# Fitting a minibinder to the acidic and aromatic surface of a bacterial ATPase

This site posed a mixed chemical problem: carboxylates, which prefer water or a countercharge, lay among aromatic and aliphatic side chains, which prefer burial. The target was an ATPase from a Bacteroidota bacterium, possibly just one domain of it, and the binder was a 68-residue minibinder with three helices and a C-terminal loop. All structures and binding effects described here were computed rather than measured.

Target sequence: MGTIKQEHFIKAPAEDIYNALVNPFAIELWSGYPARMSEEEGSEFEIWEGDIAGRNLKFEKNRMIQQEWYFGEQEESSVVTIWLYKEKKGTRIKLEHTHVPDSEMEEMEKGWKRYYFDALKHYFEE

Starting binder: MEELIREAERRFGARIADSLLRLMARYRRTHPSARDLSDDELYEVARRRGREFAEAYGEFRGFRRRRR

Predicted structure:
Amino acid sequence: MGTIKQEHFIKAPAEDIYNALVNPFAIELWSGYPARMSEEEGSEFEIWEGDIAGRNLKFEKNRMIQQEWYFGEQEESSVVTIWLYKEKKGTRIKLEHTHVPDSEMEEMEKGWKRYYFDALKHYFEE
Amino acid sequence: MEELIREAERRFGARIADSLLRLMARYRRTHPSARDLSDDELYEVARRRGREFAEAYGEFRGFRRRRR
């Protein structure tokens, strides 16, 4: 089990980025795929046609989202936390993803950058 | 007609509908070709563009999940 940590910067307000992560209609805008999502602690979610699924754990409006991501049979829950820090020209984003299976670390690290955050950047900046 | 926004409000409430409107208004400001599109048309254009971005790289294979 390993932990992924990444930092990204997107030229958009933290409120807009937060809403893009919790609004199911907005998730479809930047991901291109229907999503099941709600800003409710304990609610389950699915994005990218179920390729990613989990349960929402905690929200801090415009500042933090925390989710459990489902990875098969594991002893420890895999937890994703995304923090948003407002800056002058945009938002600094910090990702922590715990309890990732060692065999999946490299692919998951690449996926976060290329599929998640690059897609958000594409929607907001391009 | 603006069926998308009415559906969002009816099914998920005013906060979800308002945040979607805000995001689409931002999209119009950064994409002049979308300026005169209806909300429904804009949503489809933006969604298709996002889908094309994802498919151009084939990148979903880098994410794994298993059902609970």

Each variant was made from the parent sequence, meaning the best design up to that point, and compared with it. Replacements always refer to the binder.

## Helices 2 and 3 at the acidic patches

R47Y replaced a helix 3 arginine that formed a salt bridge with target E28 and lay against G32. It was predicted to impair binding severely. The tyrosine still touched E28 but could not pair with its charge, which probably accounted for part of the cost. Binder L23 and R49 also lost contacts.

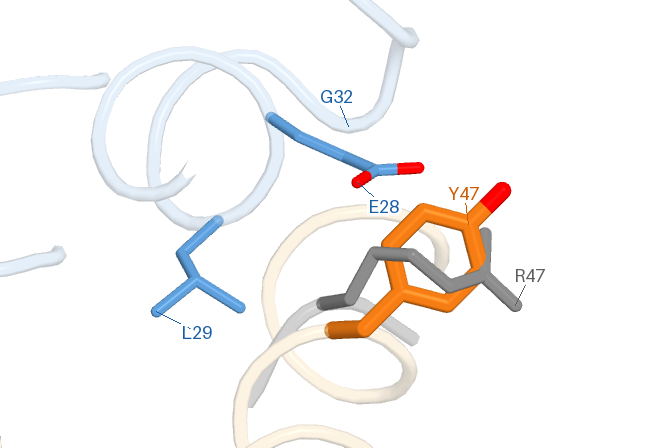
R47Y is shown near target E28, L29 and G32, with the old side chain gray, the new one orange and target residues blue. Here and below, any dashes link polar atoms that lie close in one sampled model; the description keeps to bonds found in a majority of the models.

R15E and L23V came together on helix 2. R15 had paired with target E39, close to K61, while L23 had nestled against target D16, N19, A20 and F124 and made a backbone hydrogen bond to Y123. The pair was predicted to diminish binding. E15 now faced the like charge of E39, the valine only grazed the target, and the binder shifted. Either repulsion or lost packing could have been responsible.

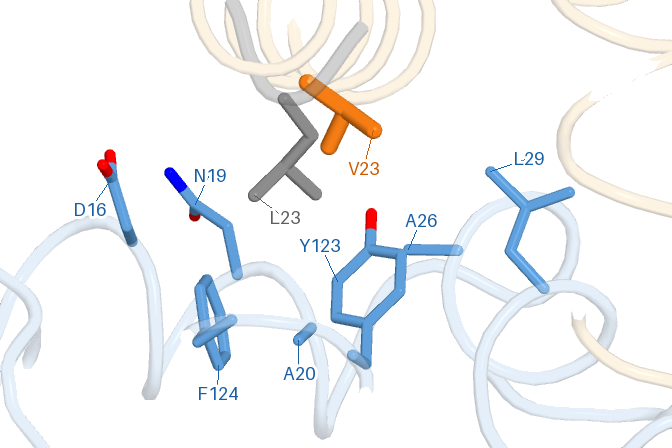
L23V is shown among target D16, N19, A20, A26, L29, Y123 and F124.

L23I changed the same leucine, alongside R65E at a loop arginine that only brushed target D51. Predicted binding was impaired. The isoleucine met target A26 in place of the leucine's partners, E65 had no stable contact, and the binder moved again. Branching near the backbone may have fitted poorly, though the two replacements were not separated.

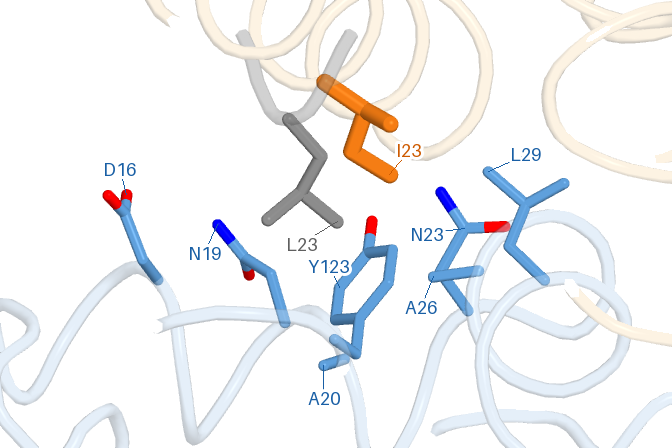
L23I is shown with target D16, N19, A20, A26 and Y123.

R26L removed a helix 2 arginine that hydrogen-bonded to the backbone of target K11 and rested on A12 and F124. This was predicted to diminish binding sharply. Leucine kept only the F124 contact, the binder shifted, and its L23 lost several partners. The arginine's reach and polar tip probably helped hold the helix in register.

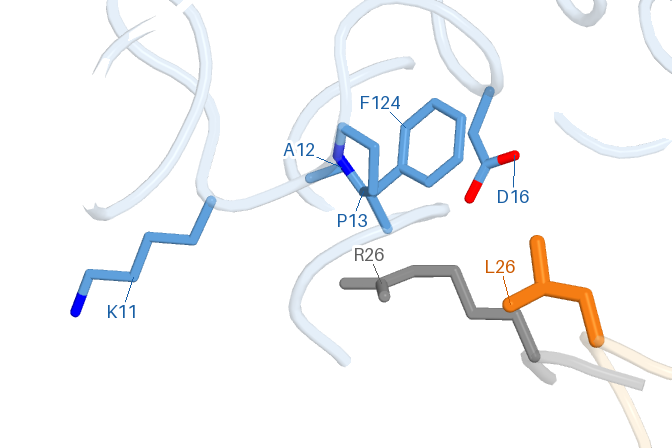
R26L is shown beside target K11, A12, P13, D16 and F124.

## The C-terminal loop

Y57D placed a carboxylate where a loop tyrosine had made only glancing contact with target R114. It was predicted to improve binding. The aspartate formed a salt bridge with R114, a likely better use of that positive charge than a loosely placed ring. This variant became the parent sequence, and Y57D was carried forward.

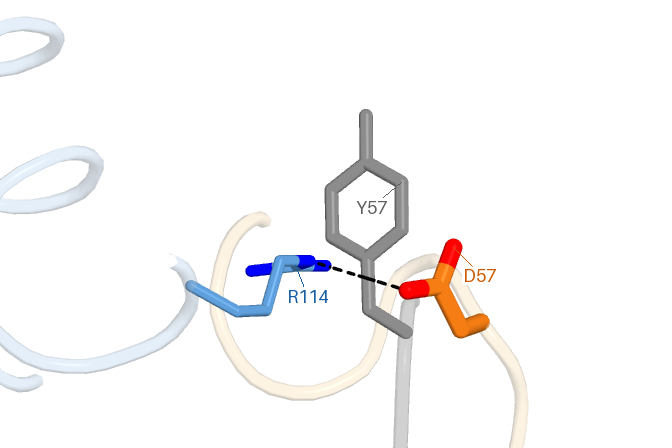
Y57D is shown next to target R114.

H31M and F60Y altered separate loops. H31 had leaned on target E126, and F60 on target Y33, W48 and Y115. Together they were predicted to impair binding greatly. The methionine found no lasting partner, the tyrosine retained only Y115, and contacts along helix 2 rearranged. The added hydroxyl may have been awkward among those rings, but losing the histidine could also have mattered.

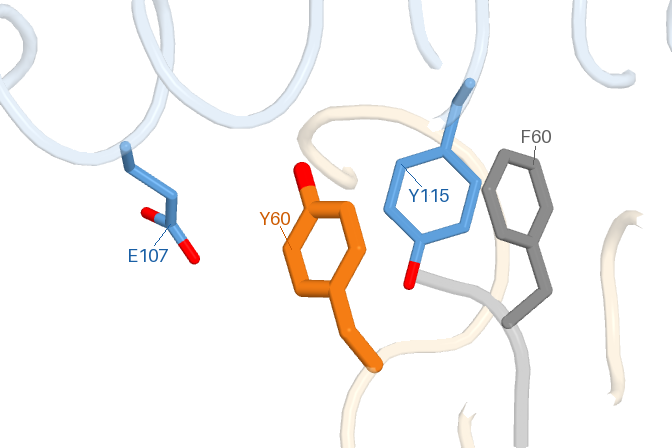
F60Y is shown near target E107 and Y115, with the old binder laid onto the new pose.

F63I replaced a loop phenylalanine surrounded by target W48, I52, W69, M108, G111, W112, Y115 and Y116, with its backbone hydrogen-bonded to D51. The replacement was predicted to diminish binding. Isoleucine kept I52, W69, M108 and G111 but lost the other aromatic partners and the hydrogen bond. This pocket apparently suited a broad, flat ring better than a smaller aliphatic group.

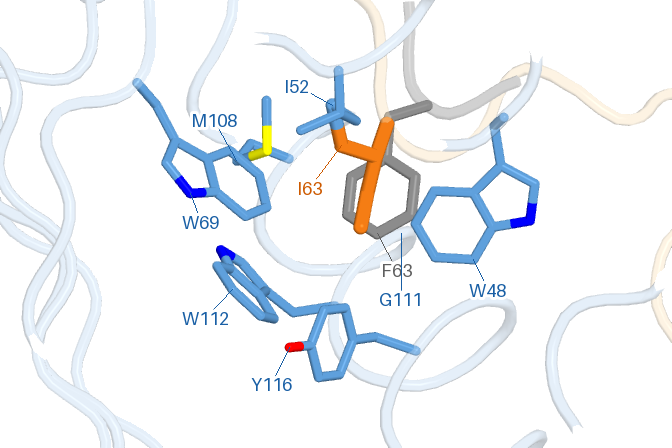
F63I is shown among target W48, I52, W69, M108, W112 and Y116.

## The helical face and the target's terminal helices

R49L changed a helix 3 arginine that lay against target H122 and hydrogen-bonded to both H122 and the backbone of E126. Binding was predicted to diminish steeply. Leucine made no persistent contact with the target, presumably because it lacked both the length and the hydrogen-bond donors needed there.

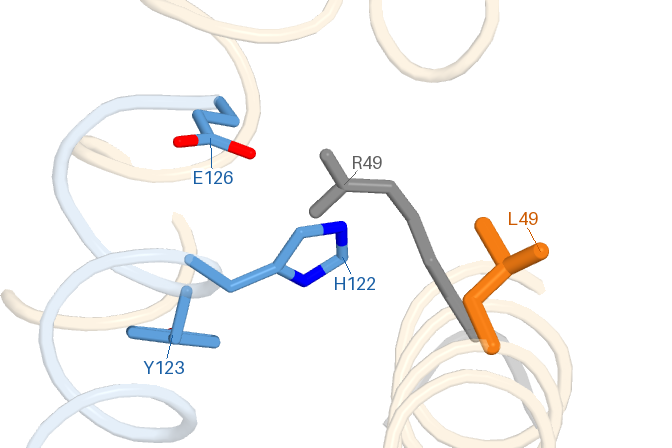
R49L is shown with target H122, Y123 and E126.

Y43M and F53H exchanged two rings on helix 3. Y43 had touched target F25, E28 and L29, hydrogen-bonding to E28 and the F25 backbone. F53 had covered target R114, D118, A119 and H122, with a backbone hydrogen bond to R114. The combination was predicted to impair binding. Methionine preserved the packing but neither hydrogen bond, while histidine kept the backbone bond but no longer packed against R114. Either loss could have contributed.

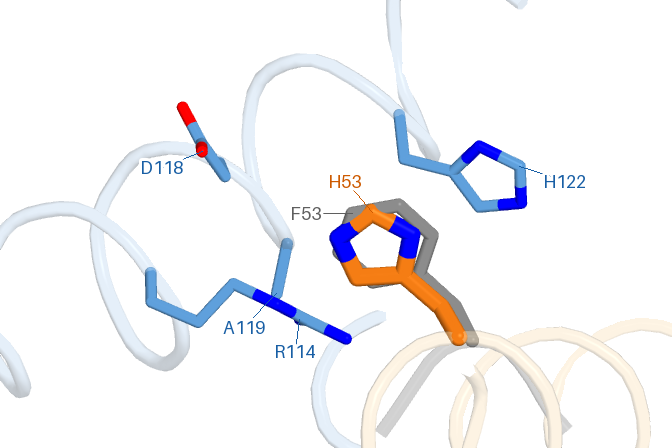
F53H is shown against target R114, D118, A119 and H122.

L23Y enlarged the leucine seated by target D16, N19, A20 and F124, and R65L replaced the arginine skimming target D51. This variant was predicted to diminish binding. The tyrosine met target L29 and Y123 instead, and binder S19, R26 and Y27 lost contacts. L65 reached target I52, F71 and M108, so the disturbance along helix 2 may have outweighed new packing in the loop.

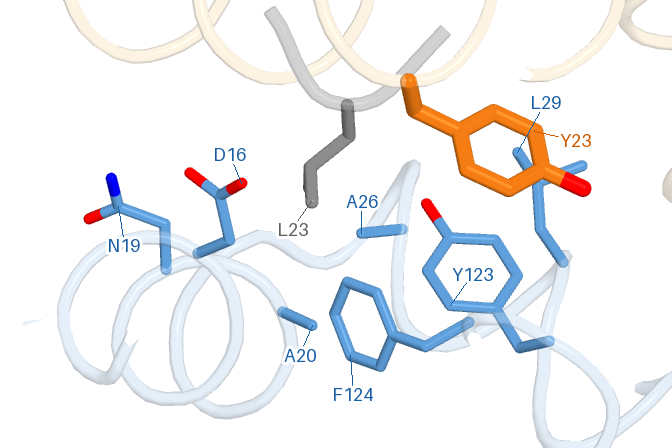
L23Y is shown among target D16, N19, A20, L29, Y123 and F124.

F53W, on its own, enlarged the ring lying across target R114, D118, A119 and H122. It was predicted to impair binding. Tryptophan kept the last three partners but lost R114, and binder R49 lost its hydrogen bond to H122. The bulkier indole may have been harder to accommodate without adjustments elsewhere.

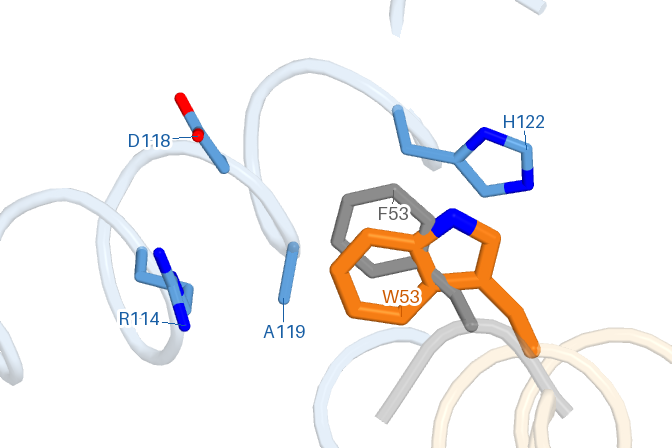
F53W is shown with target R114, D118, A119 and H122.

R15W replaced the helix 2 arginine that paired with target E39 while sitting near the positive K61. The prediction was diminished binding. Tryptophan rested against E39 without a salt bridge, suggesting that the attraction had been worth more than any relief from repulsion by K61.

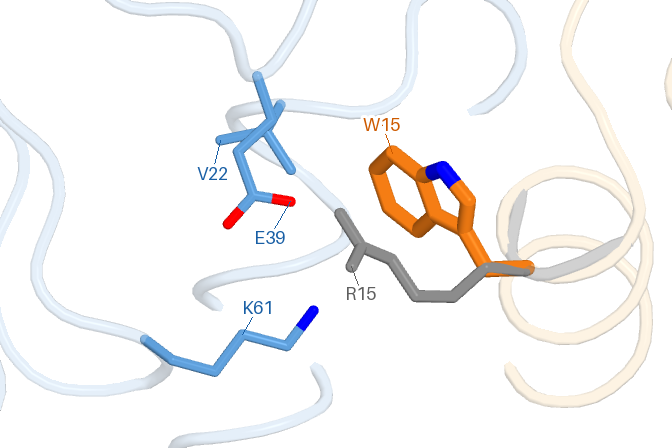
R15W is shown near target V22, E39 and K61.

L23N put an amide in the leucine's place against target D16, N19, A20 and F124. It came with A54S, at a helix 3 alanine in marginal contact with target S31, Y33, R114 and Y115. These replacements were predicted to impair binding. Serine gained a hydrogen bond to the S31 backbone, but asparagine hardly engaged the leucine's partners. As with valine, isoleucine and tyrosine, the original packing was lost. That pointed to a preference for leucine's shape, although each of those variants carried a second replacement.

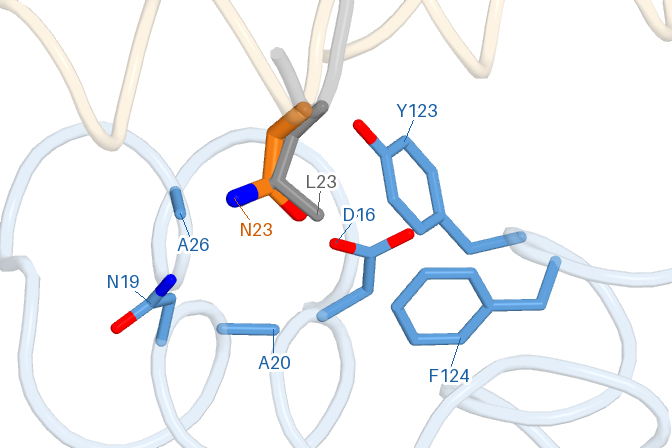
L23N is shown among target D16, N19, A20, A26, Y123 and F124.

## Packing sites and their polar edges

I16L and F63L introduced two leucines. I16, on helix 2, had touched target N23 and F25 and made a backbone hydrogen bond to N23, while F63 had filled the aromatic pocket. The pair was predicted to diminish binding markedly. L16 kept the same contacts, although neighboring binder R15 lost its salt bridge, and L63 reached only target I52, W69 and M108. An underfilled pocket would agree with F63I, but the larger penalty could not be assigned to F63L alone.

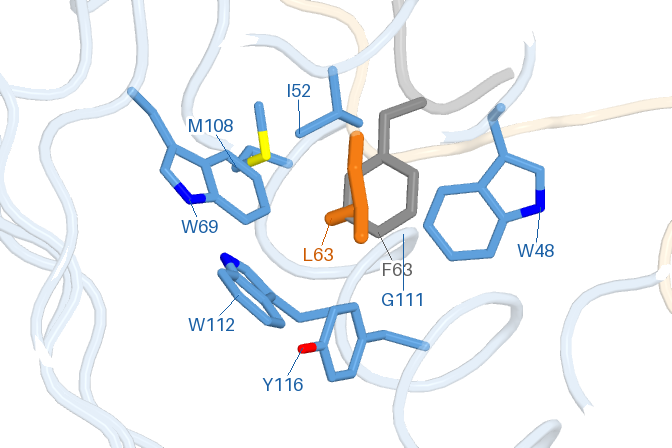
F63L is shown among target W48, I52, W69, M108, W112 and Y116.

F53W, at the ring between target R114 and H122, was next combined with R64L. That loop arginine had touched target F71 and M108 and hydrogen-bonded with D51 and the Y70 backbone. Predicted binding was essentially unchanged, and the parent sequence was kept. W53 retained the phenylalanine's partners and added a hydrogen bond to the R114 backbone. L64 moved onto target W48 and D51, while binder F63 lost target W112 and Y116. Set against F53W alone, R64L seemed to offset the tryptophan's cost, though it was not tested by itself.

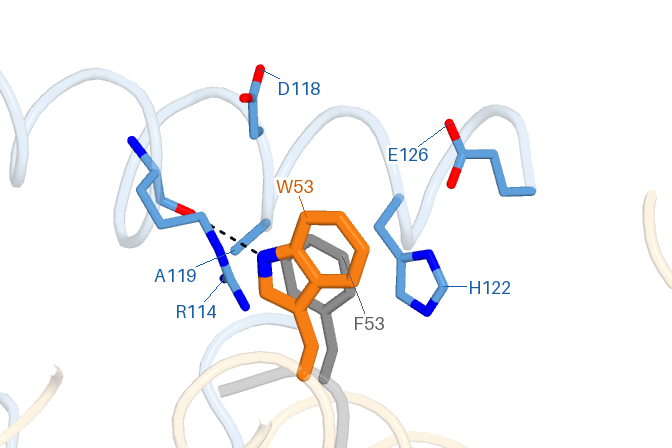
F53W is shown beside target R114, D118, A119, H122 and E126.

Another variant paired the same F53W replacement with A46S, at a helix 3 alanine that scarcely reached target L29 and Y123. It was predicted to impair binding. Serine settled against L29, and tryptophan again kept the phenylalanine's partners with an extra hydrogen bond, while binder L23 lost target A20. These contacts did not explain the result, but they showed that losing R114 could not be the whole problem with tryptophan.

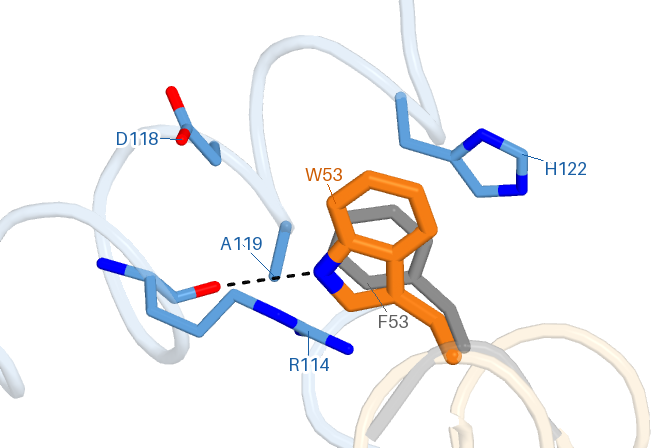
F53W is shown against target R114, D118, A119 and H122.

S19Q and T30R lengthened two side chains on helix 2. S19 had touched target N19 and hydrogen-bonded to N23, whereas T30 had only just reached target F124. Together they were predicted to boost binding. Glutamine hydrogen-bonded to both asparagines, and arginine lay along target F124 and E125, bonding to their backbones. Binder H31 also gained a hydrogen bond to the backbone of target E126. Longer polar side chains probably bridged gaps that the short ones could not, though neither replacement could be credited alone. Both were kept.

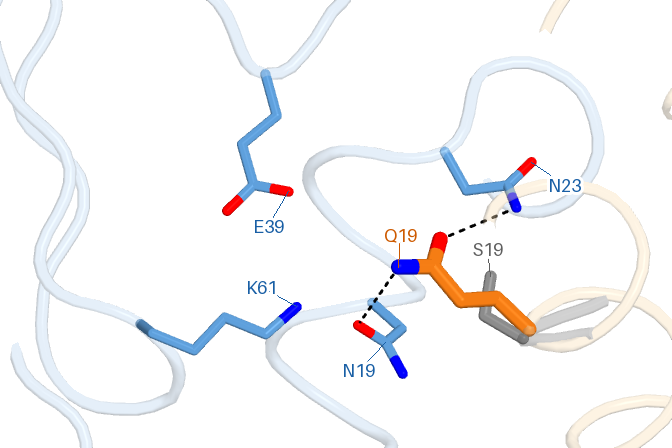
S19Q is shown with target N19, N23, E39 and K61.

## The whole interface

The best design overall carried S19Q, T30R and Y57D. It was predicted to improve binding over the starting design, and its interface was modelled with confidence.

Final binder: MEELIREAERRFGARIADQLLRLMARYRRRHPSARDLSDDELYEVARRRGREFAEADGEFRGFRRRRR

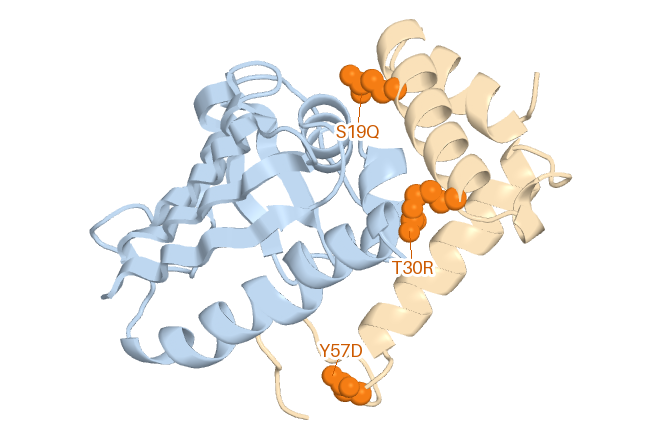
The whole final complex is shown with the target pale blue, the binder pale orange and the side chains that differ from the start as orange spheres.

For this target, the predictions favored closely fitted nonpolar side chains at three binder positions: phenylalanine at 63 in the aromatic pocket, phenylalanine at 53 against the helix bearing target H122, and probably leucine at 23. Binder Y43 and F60 also looked worth keeping, though that evidence came only from paired replacements.

Around those sites, the predictions favored polar side chains able to reach a specific partner. Binder arginines 15 and 47 paired with target E39 and E28, arginines 26 and 49 bonded to the target's backbone, and aspartate 57 met target R114. Glutamine 19 and arginine 30, taken together, extended that network.

The predictions argued against trading those salt-bridging or backbone-binding arginines at 15, 26, 47 and 49 for hydrophobic or aromatic residues, shrinking the ring at 63 to an aliphatic group, or enlarging 53 on its own. With less certainty, they also disfavored reshaping position 23 or placing an acid opposite target E39.